# A nanobody against a bacterial flavin reductase-like protein, mutation by mutation

The target is a flavin reductase-like domain-containing protein from bacteria; proteins of this family typically bind a flavin. The binder is a nanobody of 113 residues.

Target sequence: MDHATTYLTKVDINSLQFNPCIEIGRNWMLITGGSPDAWNTMTASWGGMGHLWNKDVCFIFVRRNRHTWKFIQEGELFALSFFDASWKKALAYCGSVSGRDVDKTVETGLQPLALPGGSVTFRQARLVVECRKLYTGQIAPEGFLDPSLLDFYPEKQWHDMYVGEIIGLFSGRTE

Starting binder sequence: QVQLVESGGGLVQPGRSLRLSCAASGYIFEGALLAWYRQAPGKQRELVASIYDEDFIDYADSVKGRFTISRDNGKNTVYLQMNSLKPEDTAVYYCNVGLEDYWGQGTQVTVSS

Predicted complex (target, then binder):
């Protein structure tokens, strides 16, 4: 697996212009768990970025029935990868199939790269956020103040929540 | 409030066809990843078909060549045309917006002689 620093440039969070509502909710992202030797990725439209415990952090939400969940749960790191619009169909594909059943890189043409912290991203990514896990929790059923949100959980397949410290930011190279 | 409403289920003989529809209120389907799932008694819910646009459609192996997913963004509706139905297709069929995790209430399809 090639190294991310061959294709991506490290950037400072202070120069980042990033609206999480748009970039995650509308443009989507890949959440990747595991290491270069064993990794898995999934498309997500839920998440956040903020500041907590005097750290810059990301928030991710993953159902336990997703193949990627095991890689995120068992590893220390996860990575968020964002793409321009030309890759939206690849993200749709990654959101509709399980990495258990197919090799998503073969089907989409995404090329995996090893990140400096030991996680995985893709050569085609426009922006990459490498995170170290700090905390795990769950969207718990007793926490719903708006009971209509339980409609997202017809089989009680709650999301696990992970808070990750941002340990690296990388930008894709422009031509 | 988002609601997904499935229709078109019923009891049919093997070899016949059904067309399922799912209409949304409170959510715009255009640009969304849409799917049909099914769940037979005692089995896990399984993906049947998904569609992003006309160039990005996927089917479970068990339904390829028999089922066709389509969408009509103008009617905010997704369809599943089910041809050559088999007893093994008996299940509750659910409409889904994949990445947003919206689900319909389901419609029963029963294939029996």
């Amino acid at each position: 697996m090639d190294h991310a620093t061959t294709y991506l440039t490290k950037v400072d969070i202070n120069s980042l212009q990033f609206n999480p509502c748009i970039e995650i909710g509308r443009n989507w992202m890949l959440i990747t768990g595991g290491s270069p030797d064993a990794w898995n990725t999934m498309t997500a439209s839920w998440g956040g970025m903020g500041h907590l415990w005097n750290k810059d952090v990301c928030f991710i939400f993953v159902r336990r029935n997703r193949h990627t969940w095991k890689f995120i749960q068992e590893g220390e790191l996860f990575a968020l990868s964002f793409f321009d619009a030309s890759w939206k169909k690849a993200l749709a594909y990654c959101g509709s199939v399980s990495g258990r059943d197919v090799d998503k890189t073969v089907e989409t043409g995404l090329q995996p790269l090893a990140l400096p912290g030991g996680s995985v991203t893709f050569r085609q990514a426009r922006l990459v956020v490498e995170c170290r896990k700090l905390y795990t929790g769950q969207i718990a059923p007793e926490g719903f103040l708006d009971p209509s949100l339980l409609d997202f959980y017809p089989e009680k397949q709650w999301h696990d929540m992970y808070v990750g410290e941002i340990i690296g930011l990388f930008s894709g190279r422009t031509e | 409030q988002v609601q997904l409403v499935e229709s078109g289920g019923g009891l049919v003989q093997p070899g016949r066809s059904l067309r399922l529809s799912c209409a949304a209120s409170g959510y715009i389907f255009e640009g969304a990843l849409l799917a049909w799932y099914r769940q037979a008694p005692g089995k896990q819910r399984e993906l049947v078909a998904s569609i992003y646009d006309e160039d990005f459609i996927d089917y479970a192996d068990s339904v390829k060549g028999r089922f066709t997913i389509s969408r009509d963004n103008g009617k905010n509706t997704v369809y599943l045309q089910m041809n050559s139905l088999k007893p093994e297709d008996t299940a509750v069929y659910y409409c889904n917006v994949g990445l947003e995790d919206y689900w319909g209430q389901g419609t029963q399809v029963t294939v029996s002689s």

Residues are numbered sequentially along each chain, not by an antibody scheme. Every structure and every outcome here was computed: the changes in binding are predictions, and nobody has measured them.

The site on the target is mixed. One helix offers Lys88, Lys89, Ala92 and Tyr93, with Gly95 and Ser96 just beyond. A second helical stretch supplies Asp151 and Phe152. Between them lie Trp28, Thr43, Ser45, Trp46 and Arg63. In the starting model, the binder's Leu33 (CDR1) sat against Gly95 and Ser96, while Phe56 (CDR2) covered Lys89, Ala92 and Tyr93. In CDR3, Leu99 met Trp28 and Thr43, Glu100 hydrogen-bonded to Ser45, Asp101 formed a salt bridge with Arg63, and Tyr102 lay on Phe152.

Each design below was compared with the template, meaning the best design up to that point.

## Leu33Ala

With Leu33Ala in place, the binder was predicted to underperform the template, which stayed unchanged. Leu33 sits in CDR1 and had rested on the target's Gly95 and Ser96. The model of the alanine variant was too uncertain to read contacts from. Alanine is much smaller, so lost hydrophobic contact is a plausible reason, though the model cannot confirm it.

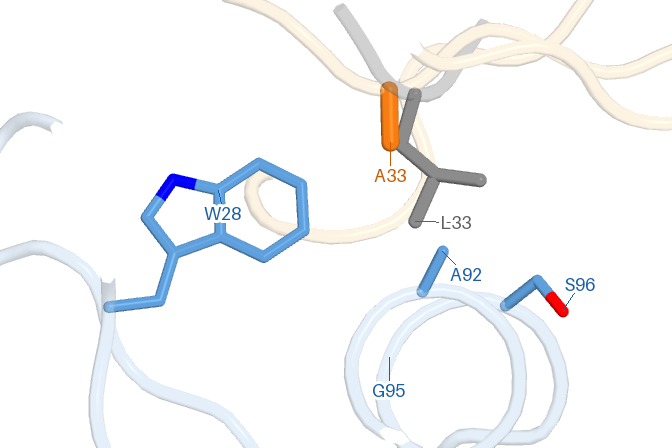
Leu33Ala, with the old side chain in gray, the new one in orange and the target's Trp28, Ala92, Gly95 and Ser96 in blue. The close-ups each come from a single predicted structure, whose polar contacts are dashed; the description keeps to bonds found in a majority of the models.

## Leu99Tyr

Affinity annotation (Leu99Tyr): a predicted decline from the template, which was kept. Leu99, in CDR3, had packed against Trp28 and Thr43 of the target, and its backbone had hydrogen-bonded to Ser45. Again the variant's pose could not be trusted. Tyrosine is larger and carries a polar hydroxyl, and it may not fit where leucine did.

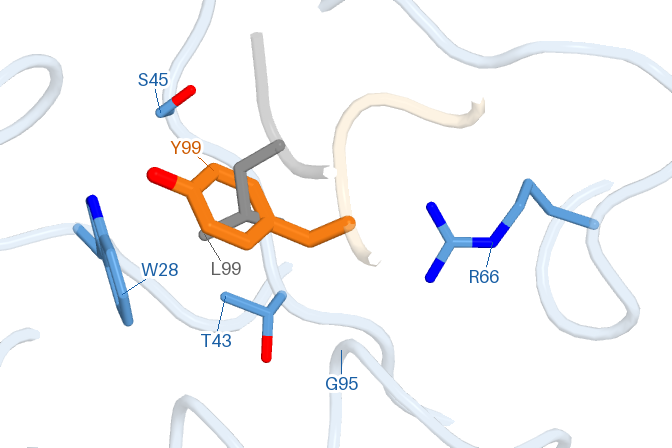
Leu99Tyr, drawn with target residues Trp28, Thr43, Ser45, Arg66 and Gly95.

## Asp58Leu

Consider Asp58Leu. Relative to the template, the predicted affinity of this binder for the target was raised, and by a large margin, so Leu58 was carried forward. Asp58, at the end of CDR2, had made only marginal contact with the target's Val97. Leu58 lay against Tyr93 instead. Nearby, Leu33 now reached Trp28 but no longer Ser96, Ser50 hydrogen-bonded to Ser96, and Asp55 packed against Lys89. The likely reason is that a hydrophobic side chain suits the face of Tyr93 better than a charged one.

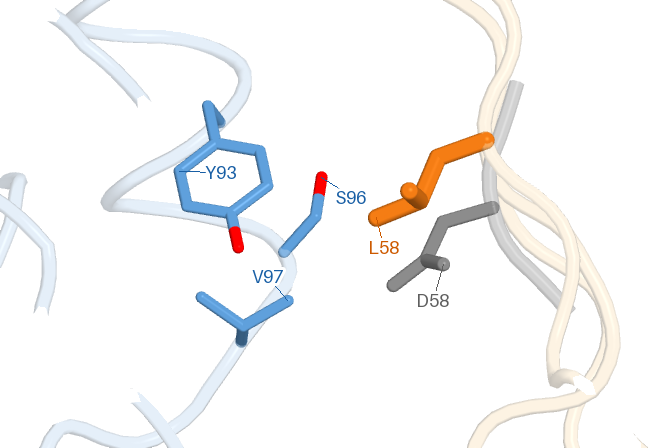
Asp58Leu, drawn with target residues Tyr93, Ser96 and Val97.

## Glu100Gln

In this binder, Glu100Gln was predicted to leave binding about the same, and the template kept its glutamate. Glu100, in CDR3, had hydrogen-bonded to the target's Ser45 and Trp46; Gln100 kept only the bond to Ser45. Leu99 gained a backbone hydrogen bond to Ser45, but several packing contacts of Leu33, Leu99 and Asp101 dropped out. Glutamine has nearly the shape of glutamate without the charge, so the charge itself seems to matter little here.

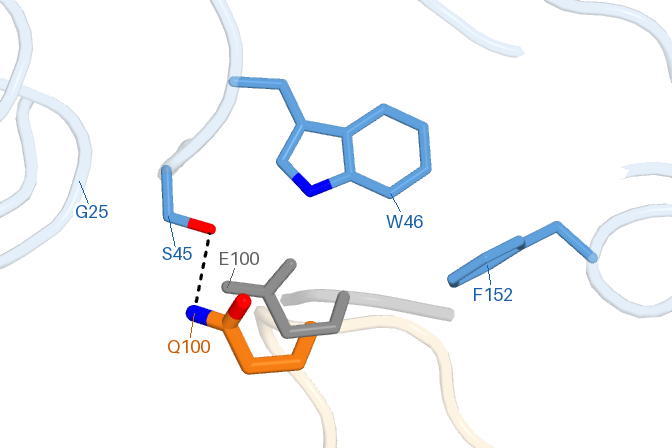
Glu100Gln, drawn with target residues Gly25, Ser45, Trp46 and Phe152.

## Gly31Ala and Leu33Arg

Against the target, the Gly31Ala and Leu33Arg variant was predicted to perform far worse than the template, and neither mutation was kept. Both positions are in CDR1. Gly31 had only grazed Trp28, and Ala31 made no steady contact. Leu33 had packed on Trp28, Ala92 and Gly95; Arg33 gave that up for contact with Ser96, including a hydrogen bond. Glu100 also swung into a salt bridge with the target's Arg63. A charged side chain in a largely apolar spot is a reasonable suspect, but the two mutations were not separated.

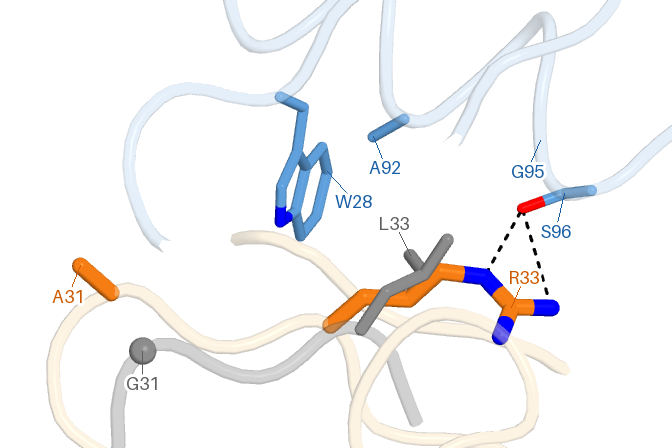
Leu33Arg, from the design that also carried Gly31Ala, drawn with target residues Trp28, Ala92, Gly95 and Ser96.

## Asp101Glu

With Asp101Glu in place, the binder was predicted to roughly match the template, which was retained. Asp101, in CDR3, formed a salt bridge with the target's Arg63 and packed against it. Glu101 did both and added a hydrogen bond to His159. The negative charge opposite Arg63 was preserved, which probably explains the near-tie; the extra bond brought no visible benefit.

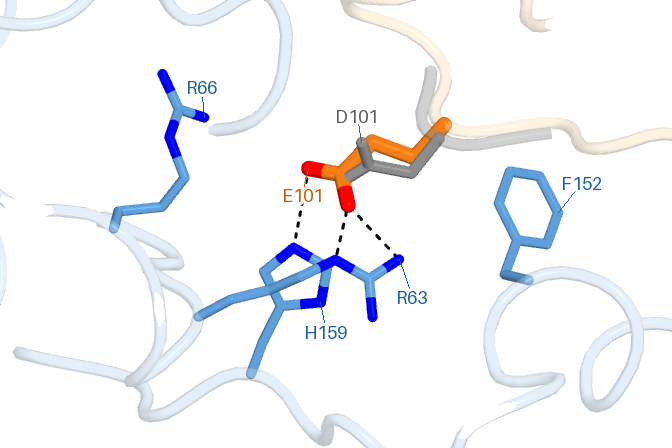
Asp101Glu, drawn with target residues Arg63, Arg66, Phe152 and His159.

## Tyr102Phe

Affinity annotation (Tyr102Phe): a predicted improvement over the template, so Phe102 was carried forward. Tyr102, late in CDR3, had lain on the target's Phe152, and Phe102 did the same. The listed contacts therefore do not explain the gain. One possibility is that the tyrosine hydroxyl, which had no hydrogen bond to the target, was better left out beside a hydrophobic ring.

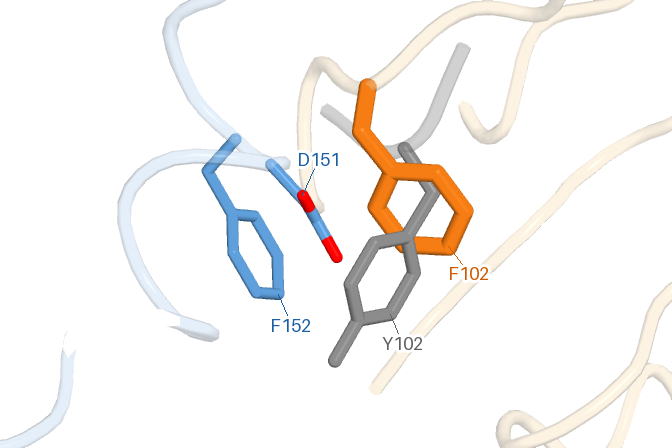
Tyr102Phe, drawn with target residues Asp151 and Phe152.

## Glu54Asp and Gly98Ile

Consider Glu54Asp together with Gly98Ile. Relative to the template, the predicted affinity of this binder for the target was raised, and both mutations were carried forward. Position 54, in CDR2, had no steady contact with the target before or after. Gly98, in CDR3, had none either, but Ile98 packed against Gly95 and Ser96. That new hydrophobic contact is the likelier source of the gain, although the pair was never split.

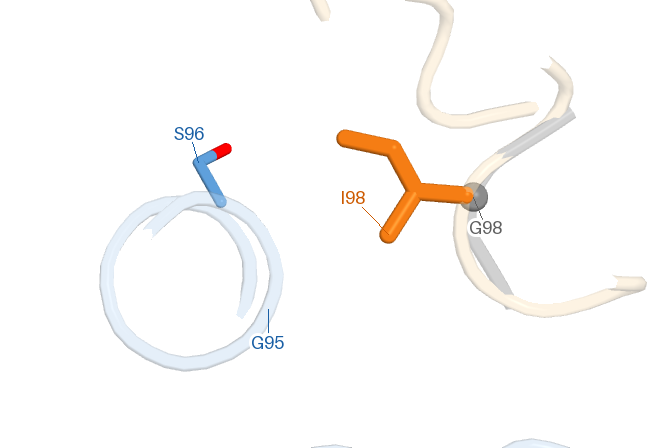
Gly98Ile, from the design that also carried Glu54Asp, drawn with target residues Gly95 and Ser96.

## Leu33Asp

In this binder, Leu33Asp was predicted to reduce binding severely, and Leu33 stayed. In the template, Leu33 packed on the target's Trp28, Ala92 and Gly95. The aspartate variant gave no reliable pose, so its contacts cannot be described. A negative charge in place of a hydrophobic side chain is probably poorly matched to those neighbors.

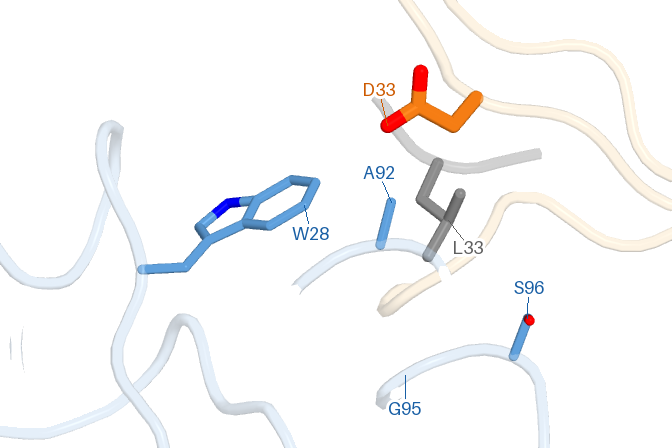
Leu33Asp, drawn with target residues Trp28, Ala92, Gly95 and Ser96.

## Phe56Ile

Against the target, the Phe56Ile variant was predicted to perform worse than the template, which was kept. Phe56, in CDR2, had covered Lys89, Ala92 and Tyr93. Ile56 touched Lys88 and Lys89 but lost Ala92 and Tyr93, while Leu33 lost Gly95 and Asp55 lost Lys89. Isoleucine is still hydrophobic, so the missing piece may be the broad aromatic ring.

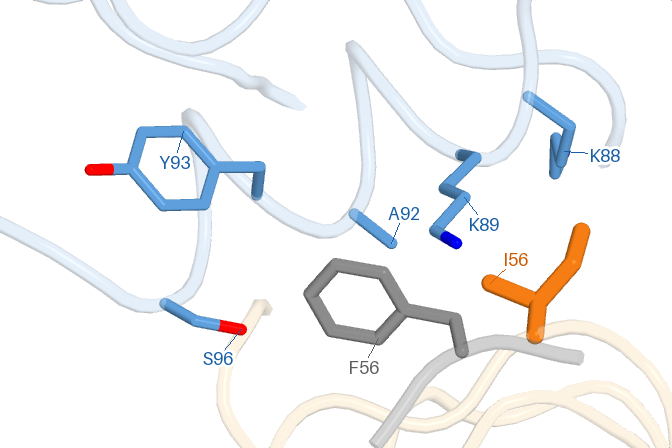
Phe56Ile, drawn with target residues Lys88, Lys89, Ala92, Tyr93 and Ser96.

## Leu99Gly and Asp101Ala

With Leu99Gly and Asp101Ala in place, the binder was predicted to underperform the template by a wide margin, and neither was kept. Leu99 had packed on the target's Trp28, Thr43 and Ser45; Gly99 merely brushed Arg63. Asp101 lost its salt bridge with Arg63, leaving Ala101 with only glancing contacts. Glu100 also lost its hydrogen bonds to Ser45 and Trp46. The design removed a hydrophobic anchor and a charge pair at once, so their shares of the loss cannot be told apart.

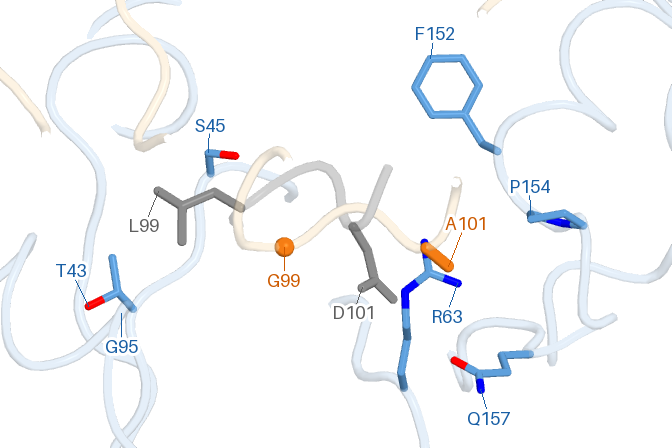
Leu99Gly and Asp101Ala, drawn with target residues Thr43, Ser45, Arg63, Gly95, Phe152, Pro154 and Gln157.

## Leu58Asp and Ile98Gly

Affinity annotation (Leu58Asp with Ile98Gly): a large predicted decline from the template, which stayed as it was. Both positions returned to their starting residues. Asp58 still packed on the target's Tyr93, but Gly98 barely reached Gly95. Phe56 shifted onto Lys88, losing Ala92 and Tyr93. New contacts from Val2 and Tyr37 did not make up the difference. Less hydrophobic cover is a sensible reading, with the blame shared between two mutations.

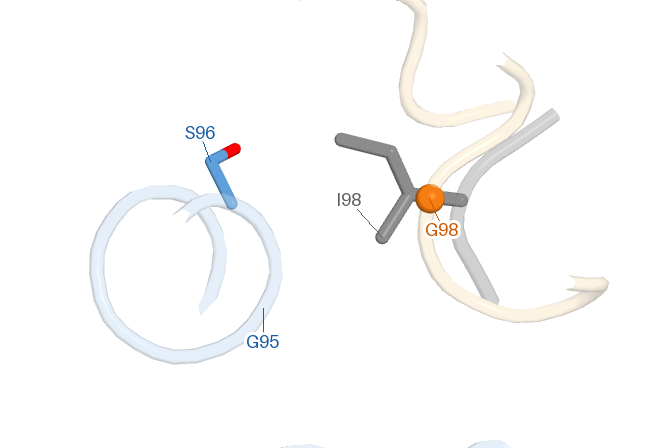
Ile98Gly, from the design that also carried Leu58Asp, drawn with target residues Gly95 and Ser96.

## Leu99Arg

Consider Leu99Arg. Relative to the template, the predicted affinity of this binder for the target was lowered, by a large margin, and Leu99 remained. Arg99 hydrogen-bonded to the backbone of Thr43 and still packed there, but the contacts with Trp28 and Ser45 were gone, as was Glu100's bond to Ser45. The new positive charge also came close to the target's Arg66, and that repulsion probably contributed.

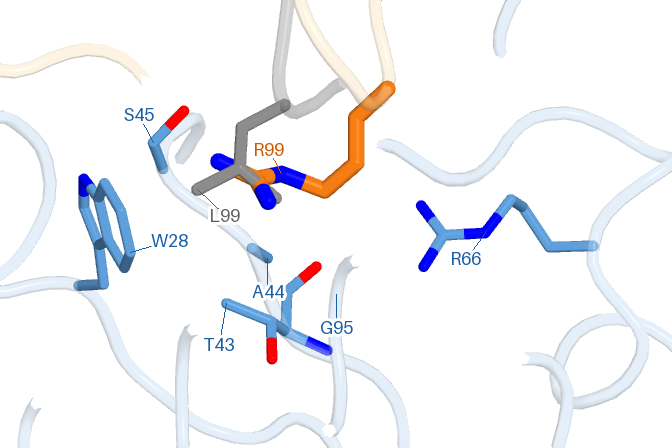
Leu99Arg, drawn with target residues Trp28, Thr43, Ala44, Ser45, Arg66 and Gly95.

## Leu33Ile and Leu58Tyr

In this binder, Leu33Ile and Leu58Tyr together were predicted to reduce binding severely, and neither was adopted. Ile33 kept Trp28 and Ala92 but lost Gly95. Tyr58 had no steady contact with the target, whereas Leu58 had packed on Tyr93. Leu47 and Ser50 both let go of Ser96, while Tyr52 and Asp53 gained contacts with Lys89. The lost packing at position 58 looks important, but the design cannot isolate it.

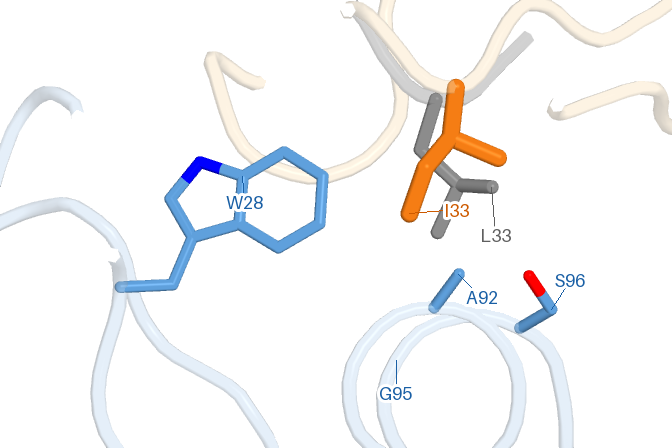
Leu33Ile, from the design that also carried Leu58Tyr, drawn with target residues Trp28, Ala92, Gly95 and Ser96.

## Asp55Pro

Against the target, the Asp55Pro variant was predicted to perform about on par with the template, which kept its aspartate. Asp55, in CDR2, had packed against Lys89, and Pro55 did too. The template model showed no salt bridge at this position, so losing the charge may have cost little.

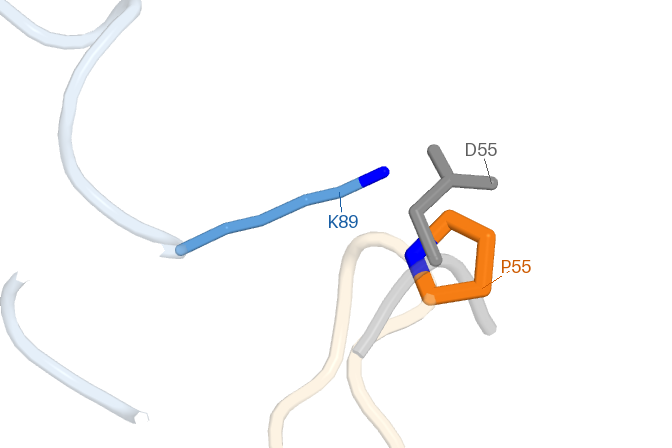
Asp55Pro, drawn with target residue Lys89.

## Glu100Leu

With Glu100Leu in place, the binder was predicted to underperform the template, so Glu100 stayed. Glu100 had hydrogen-bonded to the target's Ser45 and Trp46 and packed on Trp46. Leu100 packed on Trp46 and Phe152, and its backbone hydrogen-bonded to Arg63, but the side-chain hydrogen bonds were gone. Leucine cannot make them, which is the probable reason.

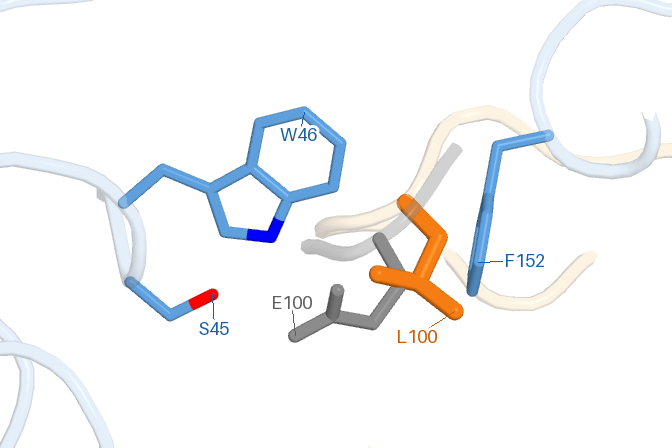
Glu100Leu, drawn with target residues Ser45, Trp46 and Phe152.

## Phe56Gln

Affinity annotation (Phe56Gln): a predicted decline from the template, which was kept. Gln56 held on to Lys89 but lost Ala92 and Tyr93. Tyr52 picked up Ala92, and Asp55 formed a salt bridge with Lys89, yet the prediction still fell. A polar, non-aromatic side chain seems a poor substitute for phenylalanine here.

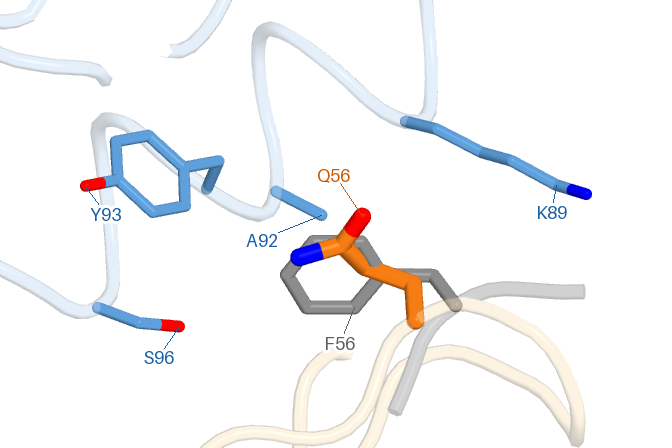
Phe56Gln, drawn with target residues Lys89, Ala92, Tyr93 and Ser96.

## The best design

The best design carried Glu54Asp, Asp58Leu, Gly98Ile and Tyr102Phe, and was predicted to bind far better than the starting binder. Its modelled interface was confident.

Final binder sequence: QVQLVESGGGLVQPGRSLRLSCAASGYIFEGALLAWYRQAPGKQRELVASIYDDDFILYADSVKGRFTISRDNGKNTVYLQMNSLKPEDTAVYYCNVILEDFWGQGTQVTVSS

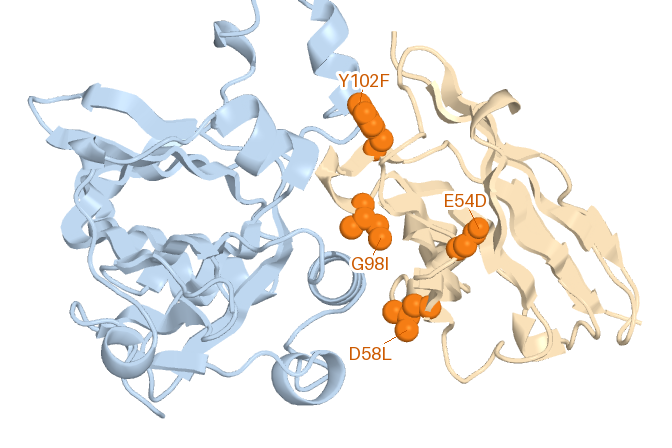
The whole final complex, with the target in pale blue, the binder in pale orange and the side chains that differ from the start as orange spheres.

## What this target wants from a binder

The predictions favor a hydrophobic core flanked by a few polar contacts. Leucine at position 33 faces Trp28, Ala92 and Gly95; alanine and aspartate there were predicted to be worse, and arginine and isoleucine appeared only in poorer double mutants. Leucine at 99 is favored near Trp28 and Thr43, where tyrosine and arginine both fell short.

Next to Tyr93, the predictions favor leucine over aspartate at 58 and phenylalanine at 56, where neither isoleucine nor glutamine would do. Phenylalanine at 102 suits Phe152. Isoleucine at 98 probably helps against Gly95 and Ser96, but it was only ever tested alongside another mutation.

Position 100 calls for a side chain that can hydrogen-bond to Ser45: glutamate or glutamine, not leucine. Position 101 accepts either acid opposite Arg63, and losing that acid is a likely but unisolated risk. Position 55 is tolerant, since proline did about as well as aspartate. Above all, the predictions advise against putting charge at 33 or 99, or trimming the hydrophobic side chains that cover the helix from Lys88 to Tyr93.